The starting design is a 91-residue minibinder that lays a β-sheet against a largely helical patch of its target, a glycoside hydrolase family protein from Enterobacterales.

Target: TQQQVDILVKVPFDDKTKASLYSFTFNVGTSAFARSTLLKKLNAGDQYGACEEMKRWVYAGGSVWRGLVSRRDAESALCHGNL

Starting design: SEEELEERLVKIAIELVKEILKSKGYDVSKLIVKGPNKKYGVAVTVTLGKLVFQVEAFLLKNTNIALFLIYWYNKNSKEGDAKIVEVDLSN

Predicted structure:
Amino acid sequence: TQQQVDILVKVPFDDKTKASLYSFTFNVGTSAFARSTLLKKLNAGDQYGACEEMKRWVYAGGSVWRGLVSRRDAESALCHGNL
Amino acid sequence: SEEELEERLVKIAIELVKEILKSKGYDVSKLIVKGPNKKYGVAVTVTLGKLVFQVEAFLLKNTNIALFLIYWYNKNSKEGDAKIVEVDLSN
């Protein structure tokens, strides 16, 4: 997972953003990450937009899960360099 | 060593889950633990009945600070939560 994220991301990112992307990809899978608008924004230099895109990924089995909402909020904050 | 660090991160991850479960009134004697799956990106799954915890640990480069993302959900109710805990491994 970590290796695939490092290959797919074409821009520099710090350790907190890295941890966030690893966490996100562990959860949603590398195929989903590779196809995501999140990655497209990140590689286009729109890190703020990419970190916000994480918040959309809150569905499992067609419905919203409260744990995923919380997880994406934590991952987004970490992605922005916040804790 | 990397192996010793991994073992320590797994132990901390399990203890963090136990603390959360105890605070909620659960008996932690029947936990099922799976993992770890990776160096420095340790992922551990801990289950108790319908509750599933997934804990991911990341050591911040050139520090003794590990970030633990603790994520849980209830298989039956879609309830769940997540938080990040910072642990200073130098202590």

On binder strand 3, E56 and F58 meet the target helix carrying A19, Y22, S23 and F26. On strands 4 and 5, binder L69, Y71 and A82 gather around target R71, while L67 and I84 cover target L78 and L83. The loop between those strands brings binder K78 and E79 to target W65 and R66. All structures and outcomes here are computed from models of the interface, not measured. Each round alters the template, the best design so far, which begins as this one.

Q: What happens when Y73W enlarges an aromatic residue on binder strand 4?

A: It scores below the template. The tyrosine rests against target W65, whereas the tryptophan finds no stable partner. Nearby, binder Y71 loses target G67 and L68, although Q54 gains contacts with target F26 and R71. The larger ring may fit poorly here and unsettle its neighbors.

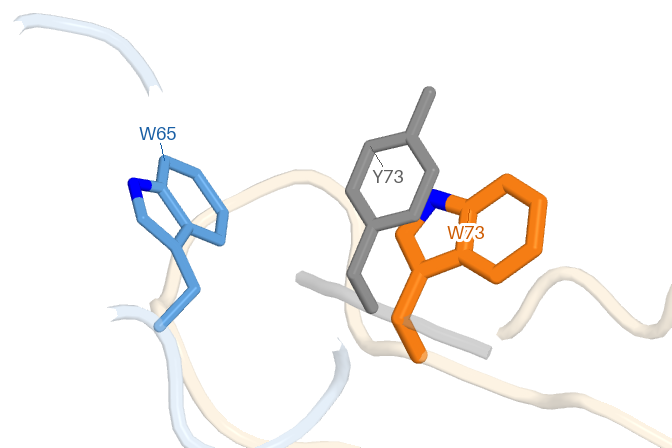
Y73W beside target W65, with the old side chain gray, the new one orange and target residues blue, as in all the close-ups. The close-ups each come from a single predicted structure, whose polar contacts are dashed; the text goes by what most predictions agree on, which may be fewer bonds.

Q: How do F58Y, N74E and S77E fare together?

A: The combination is predicted to be damaging. On strand 3, Y58 keeps the phenylalanine's packing against target A19 and Y22 but loses S23. A faint contact with target W65 passes from binder position 74 to 77, and binder Y73 slips off that tryptophan. Reduced packing may explain the result, but no single change can be blamed.

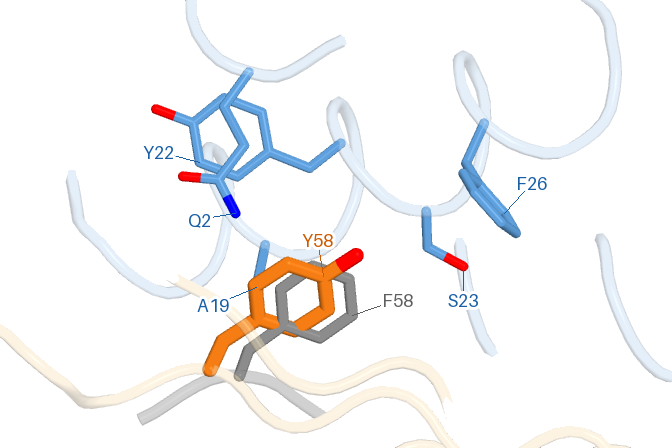
F58Y with target Q2, A19, Y22, S23 and F26.

Q: What about K61A, L67M and K78R?

A: This round scores far below the template. Binder A61 retains the backbone hydrogen bond to target D15, but M67 covers only target L78, where leucine also reaches L83. In the loop, R78 stays on target W65, gives up S63, and shifts its backbone hydrogen bond from target R66 to G67. These losses may add up, though their shares are unknown.

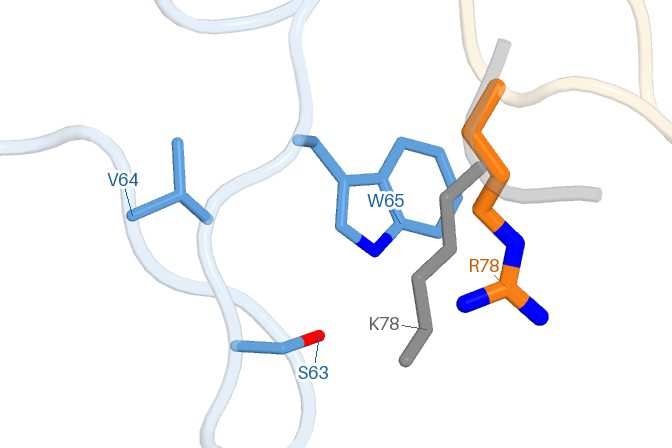
K78R with target S63, V64 and W65.

Q: What does G41N do in a binder loop?

A: It is predicted to be tolerated, and the template stands. Glycine only grazes target Q2, and asparagine adds just a light touch on target F26. The position seems to have room for this side chain but little use for it.

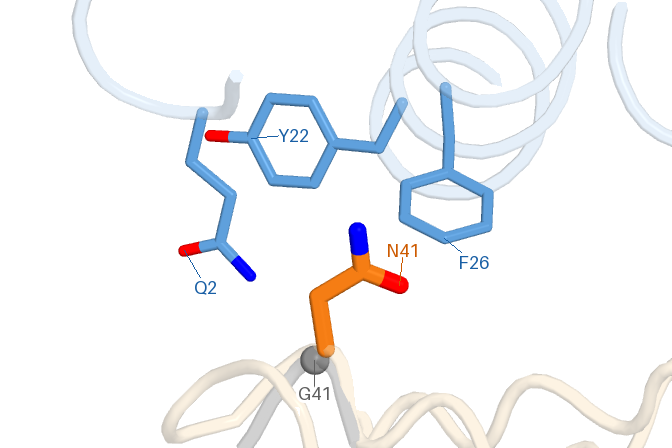
G41N with target Q2, Y22 and F26.

Q: What follows from Y71K on strand 4?

A: The change is predicted to be severely damaging. Tyrosine lies against target G67, L68 and R71, while with lysine the binder has no reliable placement. Removing a broad ring and putting a positive charge near the target's arginine could both contribute.

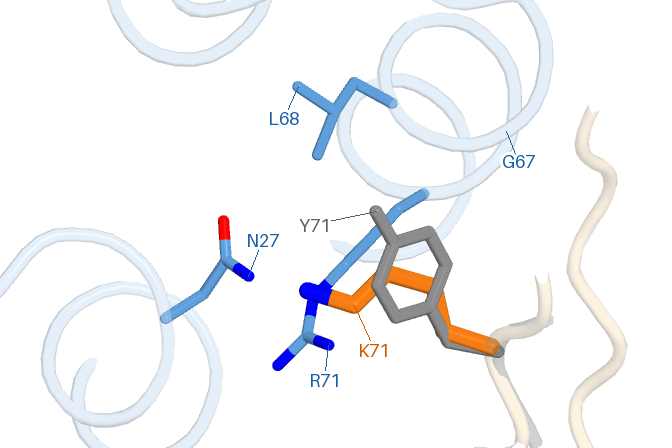
Y71K, laid onto the earlier design's pose, with target N27, G67, L68 and R71.

Q: How does L60Q affect the loop after strand 3?

A: The variant scores below the template. Leucine packs against target D15, but glutamine only brushes D15 and K16, and a new contact between binder Y40 and target T1 does not compensate. Even beside charged residues, a close nonpolar fit can apparently be worth more than a polar group that makes no hydrogen bond.

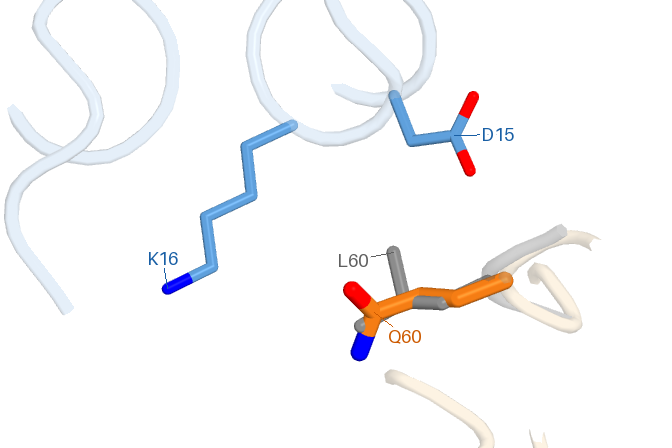
L60Q with target D15 and K16.

Q: What comes of G80Y on strand 5?

A: It scores far below the template. The glycine makes only slight contact with target R66 and G67, yet with tyrosine the model cannot place the binder confidently. Glycine may be valuable for its small size, which lets the strand approach the target helix.

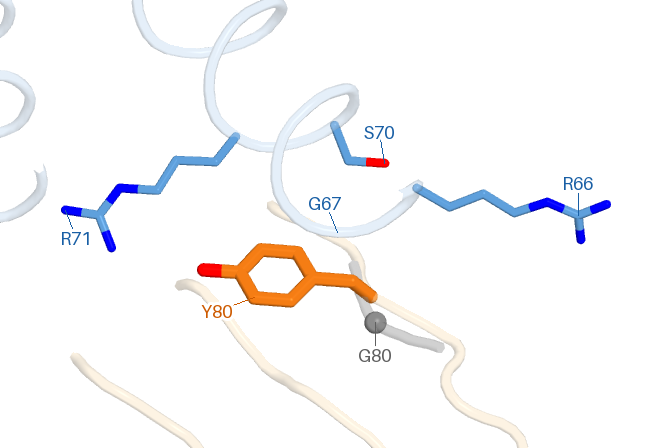
G80Y with target R66, G67, S70 and R71.

Q: And E56M on strand 3?

A: This change is predicted to be advantageous and enters the template. Glutamate forms a hydrogen bond to target S23 and a salt bridge to R71, and touches F26. Methionine gives up those polar bonds and packs against S23 and F26, while binder Q54 now meets F26 and hydrogen-bonds to R71. Binder L69 loses its packing on that arginine. A flexible nonpolar chain probably suits the site beside the target's phenylalanine better than a charge that must shed water.

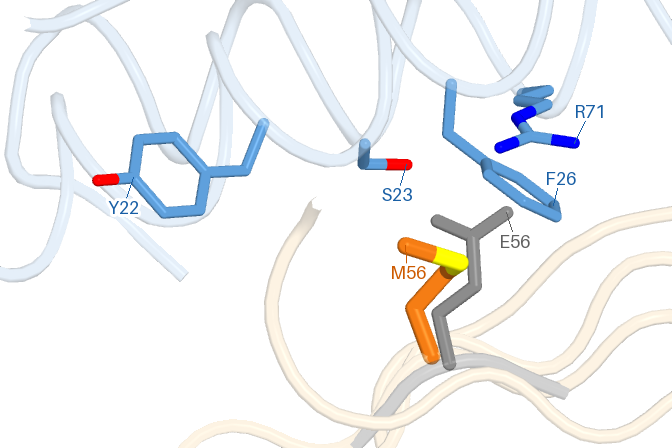
E56M with target Y22, S23, F26 and R71.

Q: Where does E86L leave the design?

A: It scores about level with the template and is not kept. Either side chain on strand 5 makes only glancing contact with target L83. A nonpolar residue presumably gains little unless it gets close enough to bury surface.

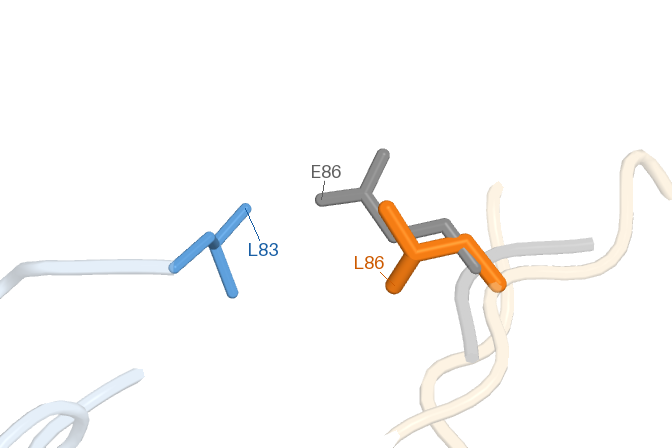
E86L with target L83.

Q: How does the design respond to Y40F, L69H and Y71L?

A: Together they are predicted to be very damaging. In the template, loop residue Y40 packs against target Y22, T25 and F26 and hydrogen-bonds to T30. Binder Y71 covers target G67, L68 and R71, while L69 is only loosely engaged. The variant has no dependable pose. Both tyrosine hydroxyls and one ring disappear as a polar histidine arrives, so the causes cannot be separated.

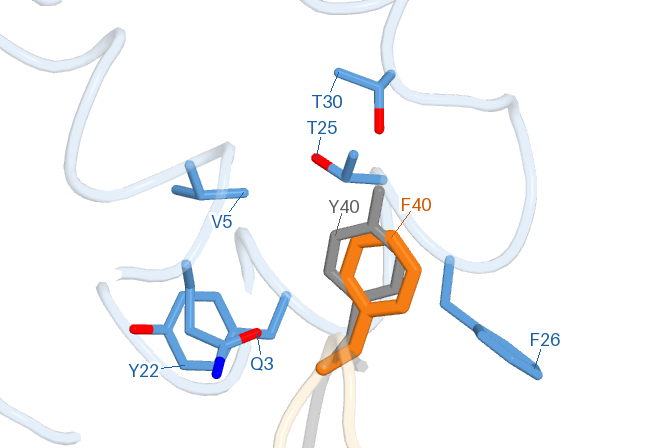
Y40F with target Q3, V5, Y22, T25, F26 and T30.

Q: What is the effect of W72L, K78N and D81E?

A: The trio scores above the template, and all three are carried forward. Binder N78 loses the lysine's hydrogen bond to target S63 but stays on W65, and its backbone now bonds to G67 as well as R66. Binder L72 drops a faint contact with target G67, and E81 loses the aspartate's hydrogen bond to target S70.

The neighbors rearrange too. Binder Y71 trades packing on target G67 and L68 for a hydrogen bond to S23, Y73 leaves target W65 and bonds to R71, and L69 reaches target L78. The benefit may come from this reseating of the sheet, with no one change identifiable as its source.

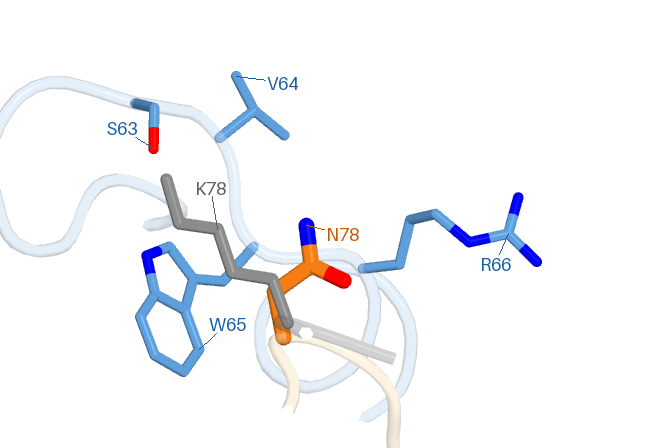
K78N with target S63, V64, W65 and R66.

Q: What if L69D and Y71D are combined with N78K?

A: The result scores far below the template. Binder D69 swaps packing on target L78 for a hydrogen bond to S23, and D71 loses the tyrosine's bond to S23 but forms a salt bridge with target R71. The restored lysine regains target S63. Meanwhile, binder Y40 loses target Y22, Y73 its bond to R71, and G80 its backbone bond to S70. The new polar pairs may not repay the cost of burying acids in place of leucine and tyrosine.

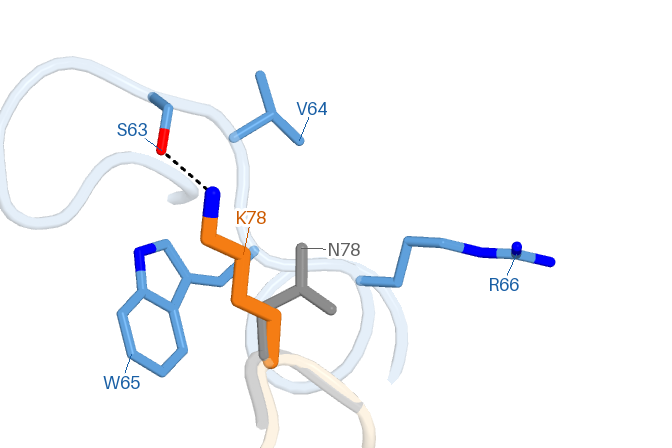
N78K with target S63, V64, W65 and R66.

Q: How do E79Q, G80H and A82Q play out where the loop joins strand 5?

A: They are predicted to be strongly damaging. In the template, binder E79 forms a salt bridge with target R66, while G80 bonds through its backbone to target S70 and A82 packs against that serine. No confident arrangement emerges for the variant. Crowding at the two small positions would fit the G80Y result, though the lost charge may also matter.

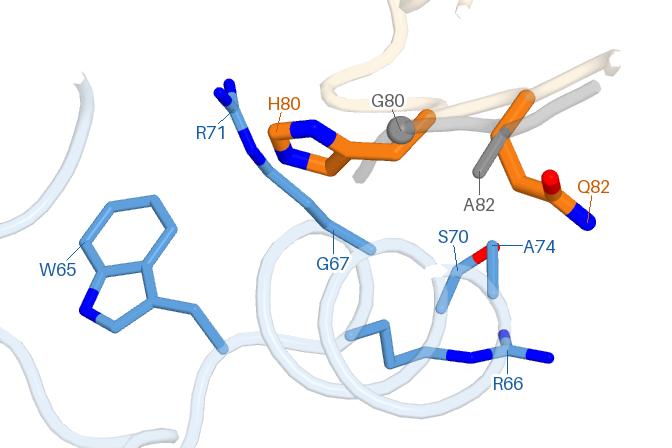
A82Q and G80H with target W65, R66, G67, S70, R71 and A74.

Q: What does F58M do on strand 3?

A: The swap is predicted to be tolerated but is not adopted. Methionine keeps target A19 and Y22 and extends to D15 and K18, and binder K38 and K39 gain contacts with target Q3 and Q4. However, binder M56 loses target F26, and Y71 and Y73 lose their hydrogen bonds. Gains and losses seem to cancel, and a ring appears optional here.

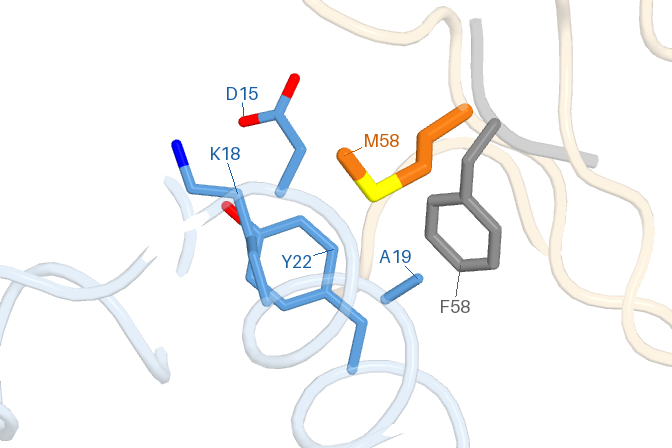
F58M with target D15, K18, A19 and Y22.

Q: What happens when K61E reverses a charge in a binder loop?

A: The score hardly moves, so the lysine stays. The backbone hydrogen bond to target D15 persists, as it does with alanine. Glutamate adds a salt bridge to target K18 but also presses against the like-charged D15, so attraction and repulsion may offset each other. A further salt bridge, from binder E86 to target K16, brings no evident net gain.

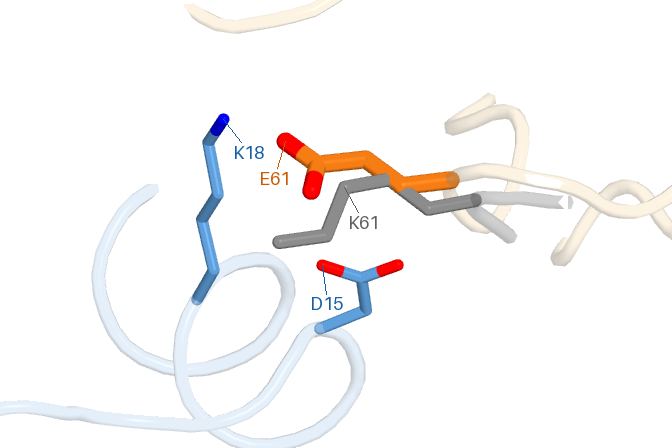
K61E with target D15 and K18.

Q: How does G80L fare on strand 5?

A: It scores far below the template. Leucine packs against target G67 and R71, but the glycine's backbone hydrogen bond to target S70 disappears. Binder Y73 loses its bond to R71 and Y40 loses target Y22 and T25, despite new contacts from binder L67 and E86. As with tyrosine and histidine here, the side chain may wedge the sheet away from the target.

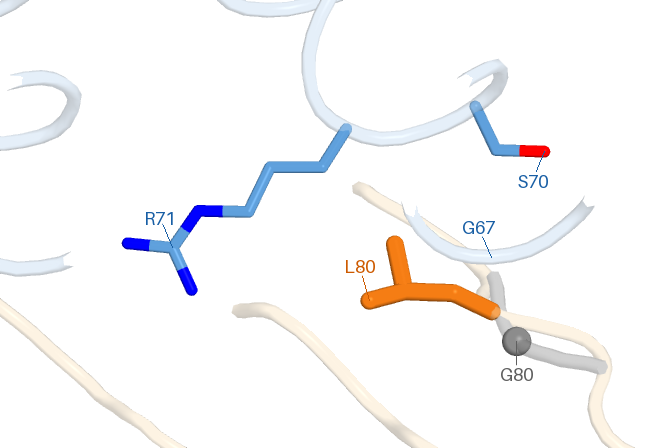
G80L with target G67, S70 and R71.

Q: What do Q54R, L67Q and I84V produce?

A: The set is predicted to be highly damaging, and the binder adopts a different pose. Binder position 54 leaves target F26 and R71 for a salt bridge with D15, close to the like-charged K16. Binder Q67 lands on target F26 and R71, far from the leucine's faint contacts with K16, A19 and L78. Binder V84 also meets F26, abandoning the isoleucine's patch of target A74, L78 and L83. Repulsion between R54 and target R71 could disfavor the original pose, but the wholesale move obscures each change's role.

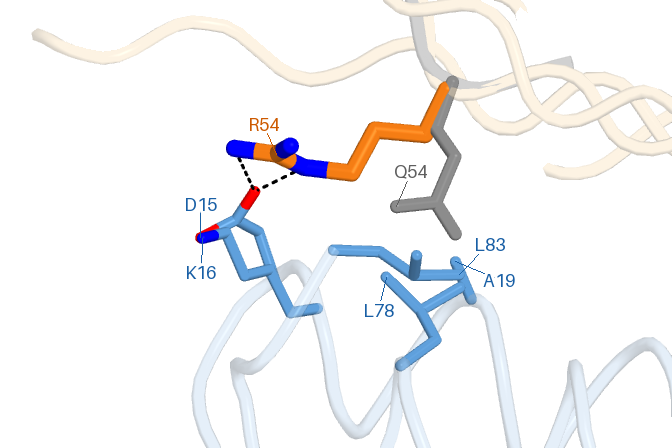
Q54R, with the old binder laid onto the new pose, and target D15, K16, A19, L78 and L83.

Q: Which design is best overall?

A: The one carrying E56M, W72L, K78N and D81E. It scores far above the starting design, and its interface is predicted with confidence.

Final design: SEEELEERLVKIAIELVKEILKSKGYDVSKLIVKGPNKKYGVAVTVTLGKLVFQVMAFLLKNTNIALFLIYLYNKNSNEGEAKIVEVDLSN

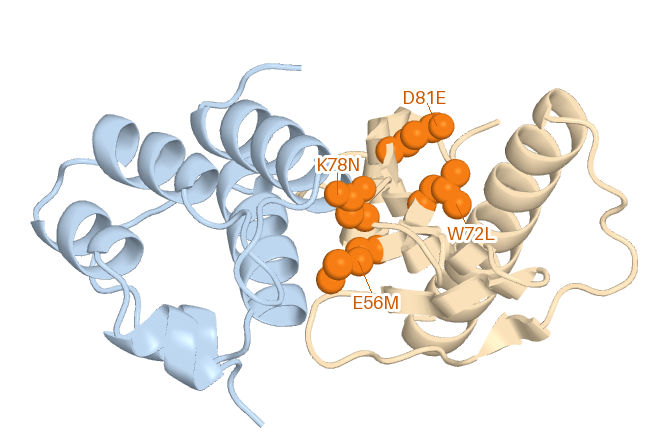
The whole final complex, with the target pale blue, the binder pale orange and side chains that differ from the start as orange spheres.

Q: What does this target want from a binder?

A: The predictions favor snug, mostly uncharged packing along the target helix from A19 to F26. Binder M56 does better there than glutamate, position 58 accepts phenylalanine or methionine, and leucine beats glutamine at 60. Binder Y40 and Q54 also meet target F26, adding hydrogen bonds to T30 and R71 respectively.

They favor tyrosines at binder 71 and 73, which bond to target S23 and R71, and glycine at 80, whose backbone reaches target S70 with the small A82 alongside. In the best design, binder N78 and E79 hold target W65, R66 and G67 through packing, backbone bonds and a salt bridge, while L69 and I84 cover the nonpolar patch around target L78. Support for those last four side chains comes only from contacts and grouped changes.

The models argue against bulk at binder 80, tryptophan at 73, and charged replacements for Y71, even when a salt bridge forms. The changes tried at binder 41, 61 and 86, each on its own, make little predicted difference.